# Fitting a Binder to a Mixed Greasy and Polar Surface

How does a small protein hold a surface that changes character every few ångströms? This site offers oily side chains, a row of serine hydroxyls, exposed backbone and a few charges, all side by side. A binder has to match each in its place.

The target is a bacterial 4'-phosphopantetheinyl transferase superfamily protein, from a family known for attaching the phosphopantetheine arm to carrier proteins. Structures and outcomes alike are computed from models of the target and binder together; none is measured.

Target: MILWQQQASAPLAEALETLARHPELLHPDEIFASDGKARPGPSLAVRGLAKPLLVEALAGQGIELAACQISILPFNAPPEVRLPLALPPGLALHISLSHSGQRVLCLVVLEGRD

Starting binder, 67 residues: MKKENVTVIINKIADKKVFLAILDKKDNLLAMGLAILNDDGTFTAIGNSTFKEEDLKIVEEVYKKYV

This is the structural model for those sequences.
């Protein structure tokens, strides 16, 4: 069953500006690729858009993490949320990221099994 | 109530659950949210979603074209 759901959308330019003002939204592994190559701006911006939703979803379960402690990886395949701790049994955290036209969109779902 | 030139986003996120979004040609967000993809190819909006019934018909029409 769905315990928590939120989605967000923003113009790409606004999302990029927010990320520039708040670089702490990104995890170091999101900023620096292991091969040293730059990440695409829209891919970073949509992750910045999603971070507050992830923080809020986890906080509702009593799990307090800063945005920079959460990573959304990989960049070249369907993304997954990676946390510095294991979620309690029966919880699953799902994410969907999208960039279409001049807009970024995301969805965060916290699901309870059973 | 004719279909407009829209962009439809359908992203699988979990077993039979999809993120749906509809954008117009000017990149305005018309609707987005979570839906169940039913076995018959229809979508049922669930959770905190902004879809109207007409929006789901648009998504279903696009989905049928590409399945």

On the target, I2, L105, L107 and V109 supply the grease, S96, S98 and S100 the hydroxyls, and E111 a negative charge. On the binder, strand 1 (I9, N11, I13, A14) runs along the serines and H94. Strand 2 brings F19 to the greasy patch and K17 to E111. Strand 3 adds M32 and L34, while loop residues D27, I46 and N48 reach the edges. Each design below alters the working design, and replaces it only if predicted to bind better.

## M32A + L34F

What happens when two neighbours on strand 3 change size in opposite directions? M32 packs against target Q7, A8 and S9; L34 covers I2, Q5 and V109. One substitution trims, the other adds an aromatic ring.

Result: the pair is predicted to be strongly harmful, and the working design stays as it was. The model settles on no reliable pose, so there are no new contacts to read. A likely reason is size: alanine may leave a gap, and phenylalanine may crowd its surroundings.

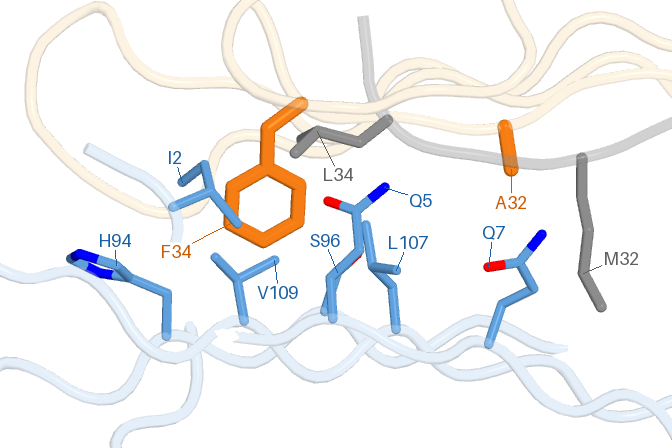
Close-up of L34F and M32A, old side chains gray, new ones orange, and target residues I2, Q5, Q7, H94, S96, L107 and V109 blue. Each close-up shows one of several predicted models, with close polar atoms joined by dashes; the description keeps to bonds found in a majority of the models.

## L29R + N48T

Can two loops take new chemistry? L29 only grazes target S9, R103 and L105. N48 uses its backbone to hydrogen-bond Q5 and Q7.

Result: strong harm is predicted, and neither substitution is kept. The binder's placement is no longer dependable. Arginine puts a positive charge near the target's own R103, which may repel it, but the pair cannot be separated.

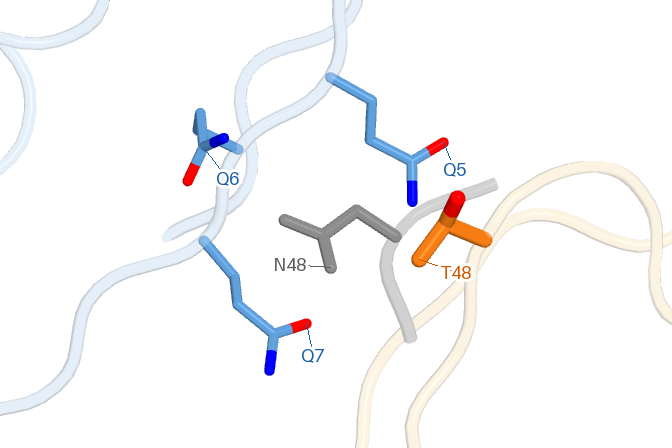
Close-up of N48T with target residues Q5, Q6 and Q7.

## F19M + N48K

Does the strand 2 position need an aromatic ring, and does the loop position need asparagine? F19 packs on target S96, L105, C106 and L107. N48 still offers its backbone to Q5 and Q7.

Result: this design is predicted to be helpful, so M19 and K48 enter the working design. M19 keeps S96 and L107 but gives up L105 and C106, while K48 preserves both backbone hydrogen bonds. Nearby, K17 now also packs on E111. These contacts don't clearly explain the gain, nor say which substitution earns it.

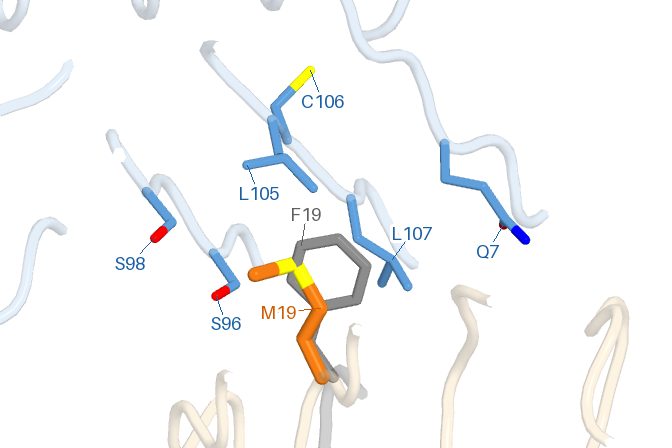
Close-up of F19M with target residues Q7, S96, S98, L105, C106 and L107.

## A21G + M32E

What if a charge replaces a greasy side chain in the middle of strand 3? M32 now packs on target Q7, L105 and C106. A21, on strand 2, makes only light contact with L105.

Result: predicted to be strongly harmful; the working design is unchanged. No trustworthy pose emerges. Glutamate's charge is probably a poor match for L105 and C106, though A21G may contribute.

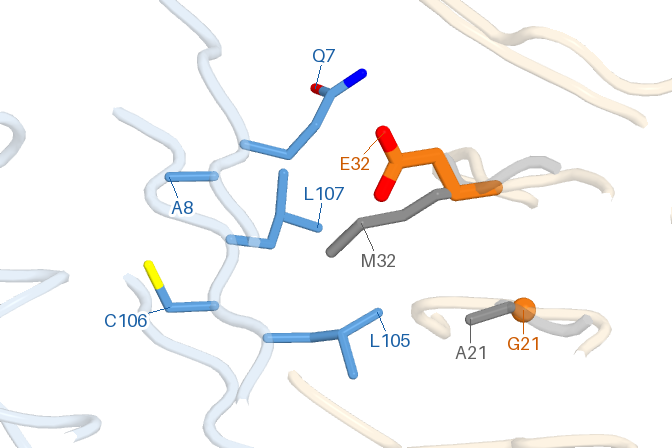
Close-up of M32E and A21G with target residues Q7, A8, L105, C106 and L107.

## D27N + G33A

How much can hang on one charge and one methyl group? D27 packs on target G101, its side chain hydrogen-bonds the backbone of Q102, and its own backbone bonds to R103. G33 lies on strand 3, just brushing Q7 and L107.

Result: the prediction is again strongly harmful, and both old residues stay. With no dependable pose, the contacts can't explain why. Asparagine lacks aspartate's charge and alanine is larger than glycine; either difference may matter.

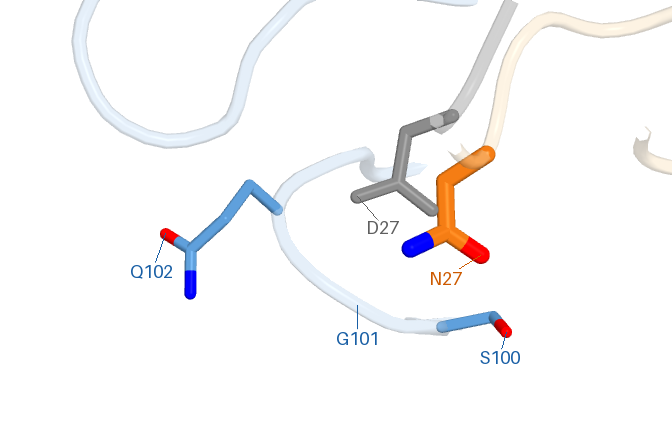
Close-up of D27N with target residues S100, G101 and Q102.

## A14Y + M19Q

Could more reach on strand 1 and more polarity on strand 2 improve the fit? A14 packs on target H94, and M19 on S96 and L107.

Result: this design is predicted to be harmful, though its pose survives, and the working design stands. Y14 reaches H94, V109 and E111. Q19 gains hydrogen bonds to S96 and S98 while still packing on S96 and L107. Yet K17 loses its salt bridge with E111, a loss that may outweigh the new contacts.

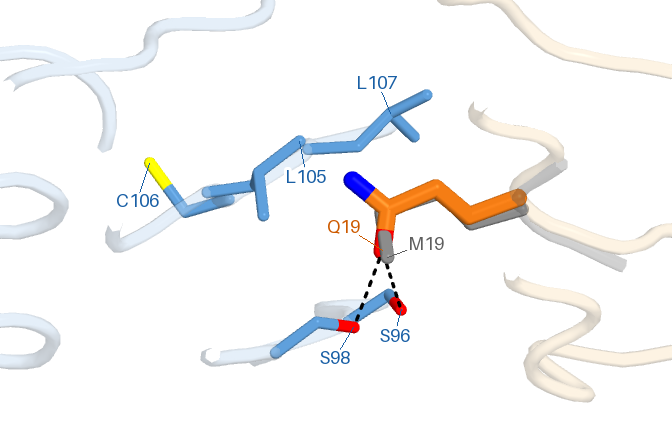
Close-up of M19Q with target residues S96, S98, L105, C106 and L107.

## K17T + I46V

What is a salt bridge worth at the edge of the site? K17 pairs its positive charge with target E111 and packs against it. I46, in a loop, packs on I2.

Result: harm is predicted, and K17 and I46 remain. T17 makes no lasting contact with the target, and V46 only skims I2 and Q5. The lost charge pairing is a plausible cause, with the shorter V46 perhaps adding to it.

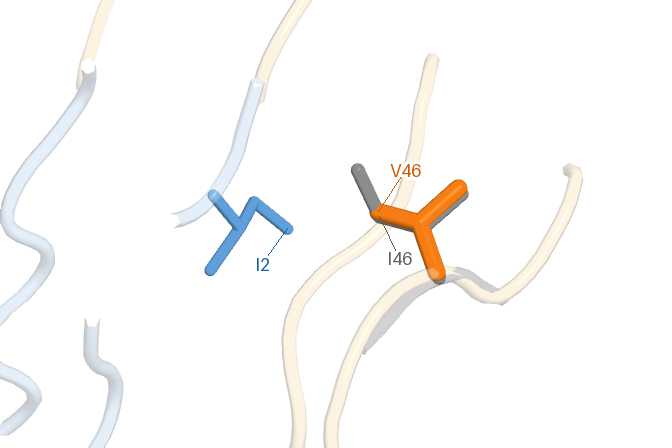
Close-up of I46V with target residue I2.

## M32Y + G33Q

Will strand 3 accept two larger side chains in a row? M32 packs on target Q7, L105 and C106, beside G33 with its slight touch on Q7 and L107.

Result: a strongly harmful effect is predicted, so the working design holds. The model finds no convincing placement. Crowding is a reasonable inference, since both newcomers are bulkier, but the two can't be told apart.

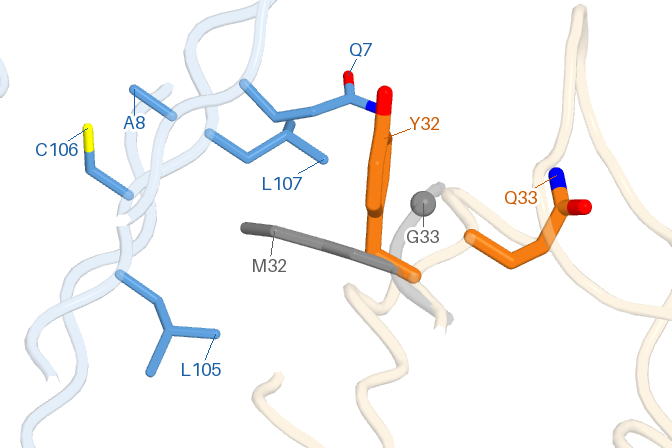
Close-up of M32Y and G33Q, with the variant laid onto the earlier design's pose and target residues Q7, A8, L105, C106 and L107.

## I13V + M19F

If the ring returns to position 19 while a neighbour shrinks, what changes? I13 packs on target H94, I95 and S96; M19 covers S96 and L107.

Result: the pair is predicted to be harmless, about level with the working design, which is kept. V13 touches H94 and L107, and F19 spreads over Q7, S96, L105, C106 and L107. Meanwhile M32 lets go of L105 and C106, and L34 of L107. Gains and losses may simply cancel.

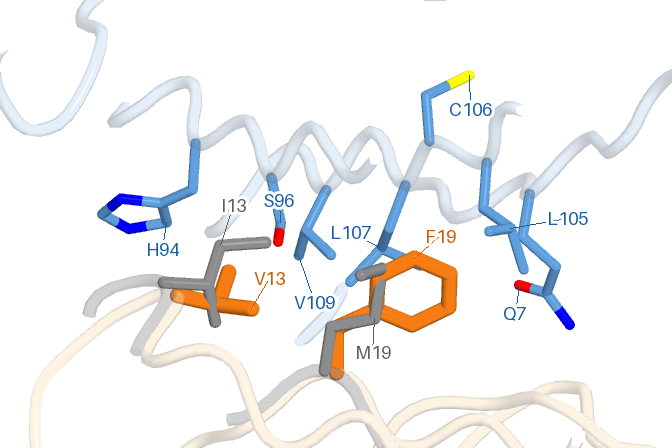
Close-up of M19F and I13V with target residues Q7, H94, S96, L105, C106, L107 and V109.

## L34G + I46R

What if one greasy side chain disappears and another becomes charged? L34 packs on target Q5, L107 and V109, and I46 on I2.

Result: strongly harmful, according to the prediction, and neither change is carried forward. No firm pose remains. Glycine has no side chain to cover L107 and V109, and arginine's charge suits I2 poorly; either or both may be to blame.

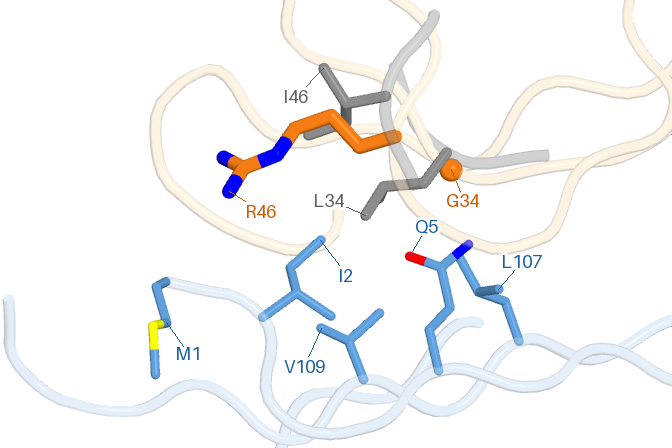
Close-up of L34G and I46R with target residues M1, I2, Q5, L107 and V109.

## A14Y + K48L

Does tyrosine at 14 fare differently with a new partner? A14 packs on target H94, while K48 bonds to Q5 and Q7 through its backbone.

Result: the model predicts strong harm, and the working design is untouched. The pose is lost. Tyrosine's bulk may be a burden here, but a leucine side chain need not remove backbone bonds, so the contacts leave the result largely unexplained.

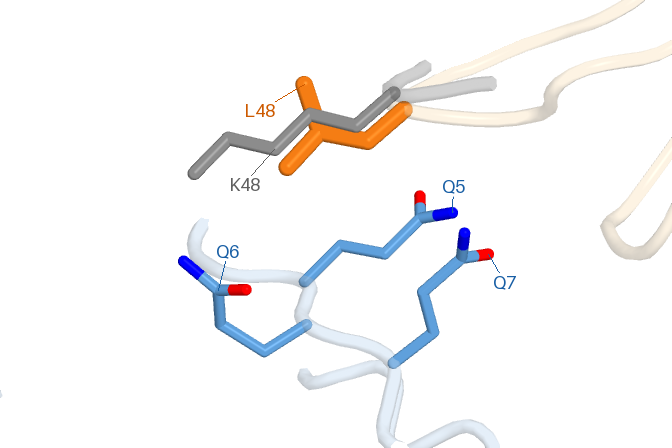
Close-up of K48L with target residues Q5, Q6 and Q7.

## N11S + I13V

Can strand 1 do more with smaller side chains? N11 hydrogen-bonds the backbone of target L97 through its side chain. I13 packs on H94, I95 and S96.

Result: these substitutions together are predicted to be helpful, and S11 and V13 join the working design. S11 now hydrogen-bonds S96, V13 packs on L107 and V109, and the backbone of K12 gains a bond to S96. A small polar side chain probably suits the target's serine, though V13 may share the credit.

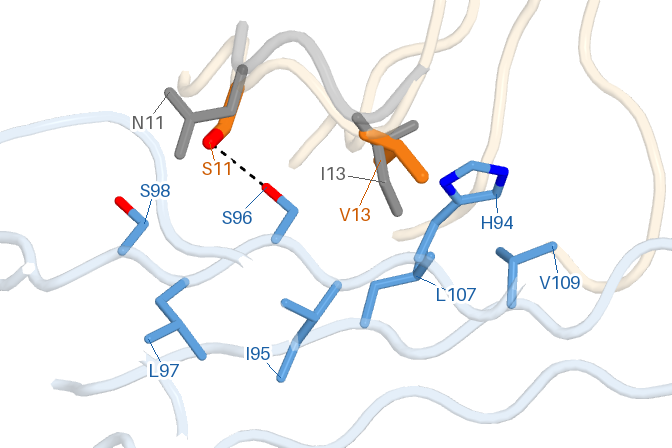
Close-up of I13V and N11S with target residues H94, I95, S96, L97, S98, L107 and V109.

## I9E + K12P

Should the start of strand 1 be greasy or polar? I9 packs on target S100 and L105. K12 holds S96 by a backbone hydrogen bond.

Result: a helpful effect is predicted, and E9 and P12 are carried forward. E9 hydrogen-bonds S98 and S100, and P12 keeps the backbone bond to S96. S11 adds bonds to S96 and the backbone of L97, though V13 loses L107 and V109. Glutamate probably answers the serine hydroxyls better than isoleucine, but K12P came with it.

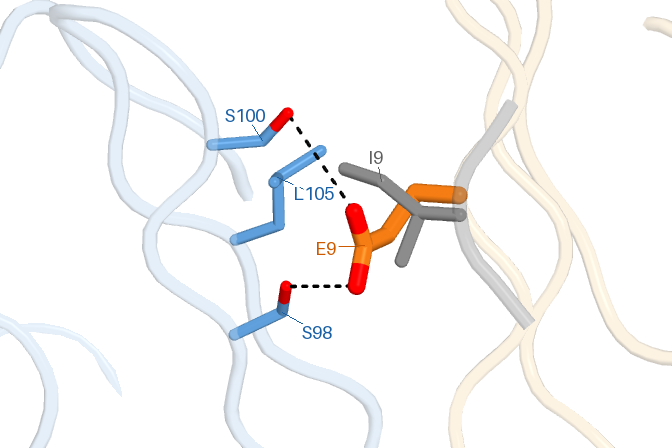
Close-up of I9E with target residues S98, S100 and L105.

## N5K + K17Y

Can a hydrogen bond stand in for a salt bridge? K17 packs on target E111 and pairs with its charge. N5, in a loop, has no steady contact.

Result: the swap is predicted to be harmful, and the working design remains. Y17 packs on I2 and hydrogen-bonds E111, while K5 still finds no partner. Neutral tyrosine can't replace lysine's positive charge, the likeliest reason for the decline.

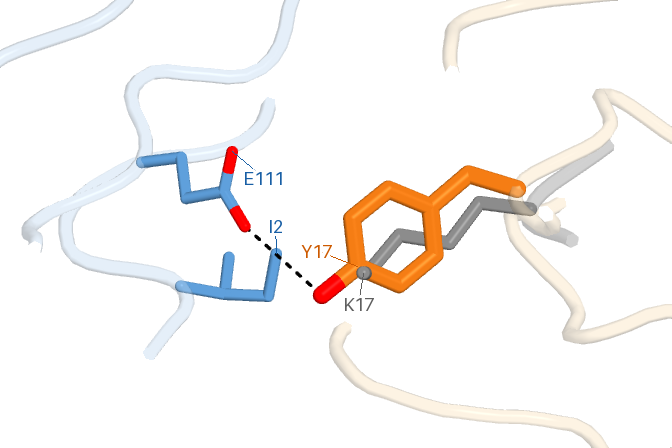
Close-up of K17Y with target residues I2 and E111.

## K26D + D27H

What does the loop lose or gain when its aspartate becomes histidine? D27 packs on target G101, bonds the backbone of Q102 with its side chain, and reaches R103 with its backbone. K26 touches nothing steadily.

Result: predicted to be harmful, so K26 and D27 stay. H27 merely packs on Q102, and D26 makes no lasting contact. The missing hydrogen bonds probably explain much of it.

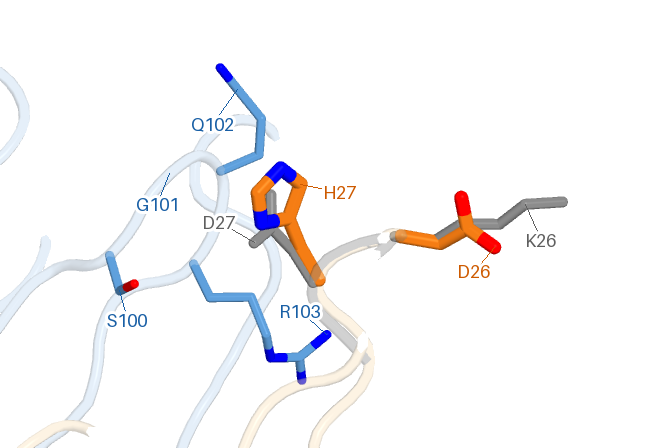
Close-up of D27H and K26D with target residues S100, G101, Q102 and R103.

## D27H + F51L

Is the same histidine any different beside an unchanged K26? D27 has the contacts just described, and F51 has no steady contact with the target.

Result: harm is predicted here too, and the working design stands. H27 packs on G101 and Q102 and keeps the backbone bond to R103, but the side-chain bond to Q102's backbone is gone. That loss is common to both histidine designs and may be the cost.

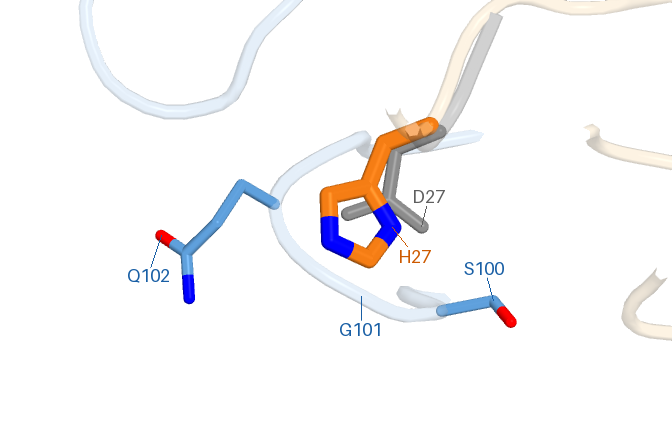
Close-up of D27H with target residues S100, G101 and Q102.

## P12Q + G33T

Do proline 12 and glycine 33 tolerate replacement? P12 makes a backbone hydrogen bond to target S96, and G33 lightly meets Q7 and L107.

Result: the design is predicted to be strongly harmful, and both residues remain. Without a reliable pose, the cause stays open. Threonine's extra bulk at 33 is one candidate, and the loss of proline another.

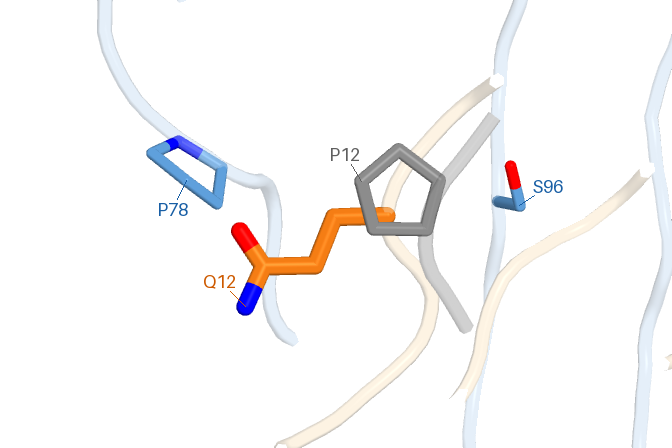
Close-up of P12Q with target residues P78 and S96.

## The design that stands at the end

The best design carries I9E, N11S, K12P, I13V, F19M and N48K. Together they are predicted to be strongly helpful relative to the start, with a confident modelled interface.

Final binder: MKKENVTVEISPVADKKVMLAILDKKDNLLAMGLAILNDDGTFTAIGKSTFKEEDLKIVEEVYKKYV

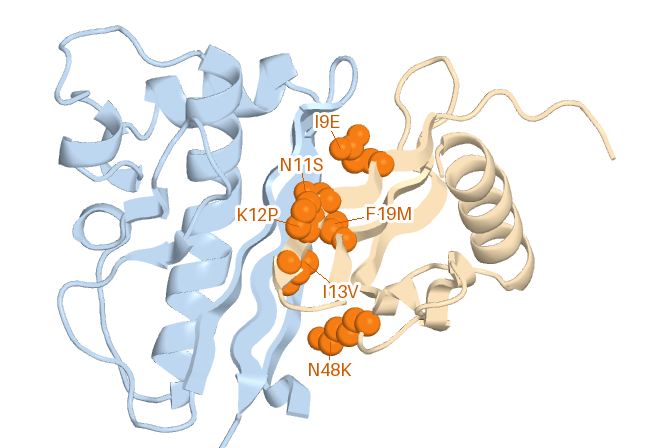
The whole final complex, target pale blue and binder pale orange, with side chains that differ from the start as orange spheres.

## What this target wants from a binder

The predictions favor polar side chains facing the serines: E9 for S98 and S100, and small S11 for S96 and the backbone of L97. They favor greasy ones over L105, L107 and V109. There M32 and L34 look least forgiving, since every design that changes either is strongly harmful, always with a partner substitution. Position 19 is looser: methionine and phenylalanine both serve, while glutamine appears only in a weaker pair.

At the edges, K17 should keep its positive charge for E111, and D27 its side-chain bond to Q102's backbone. I46 should stay greasy against I2. Position 48 works through its backbone; lysine serves there, while threonine and leucine appear only in failed pairs.

What should be avoided? Probably bulk at A14 and G33, and charge at M32, though none of these was tried alone. One blemish remains untested: the binder's D15 sits near E111, like charge facing like.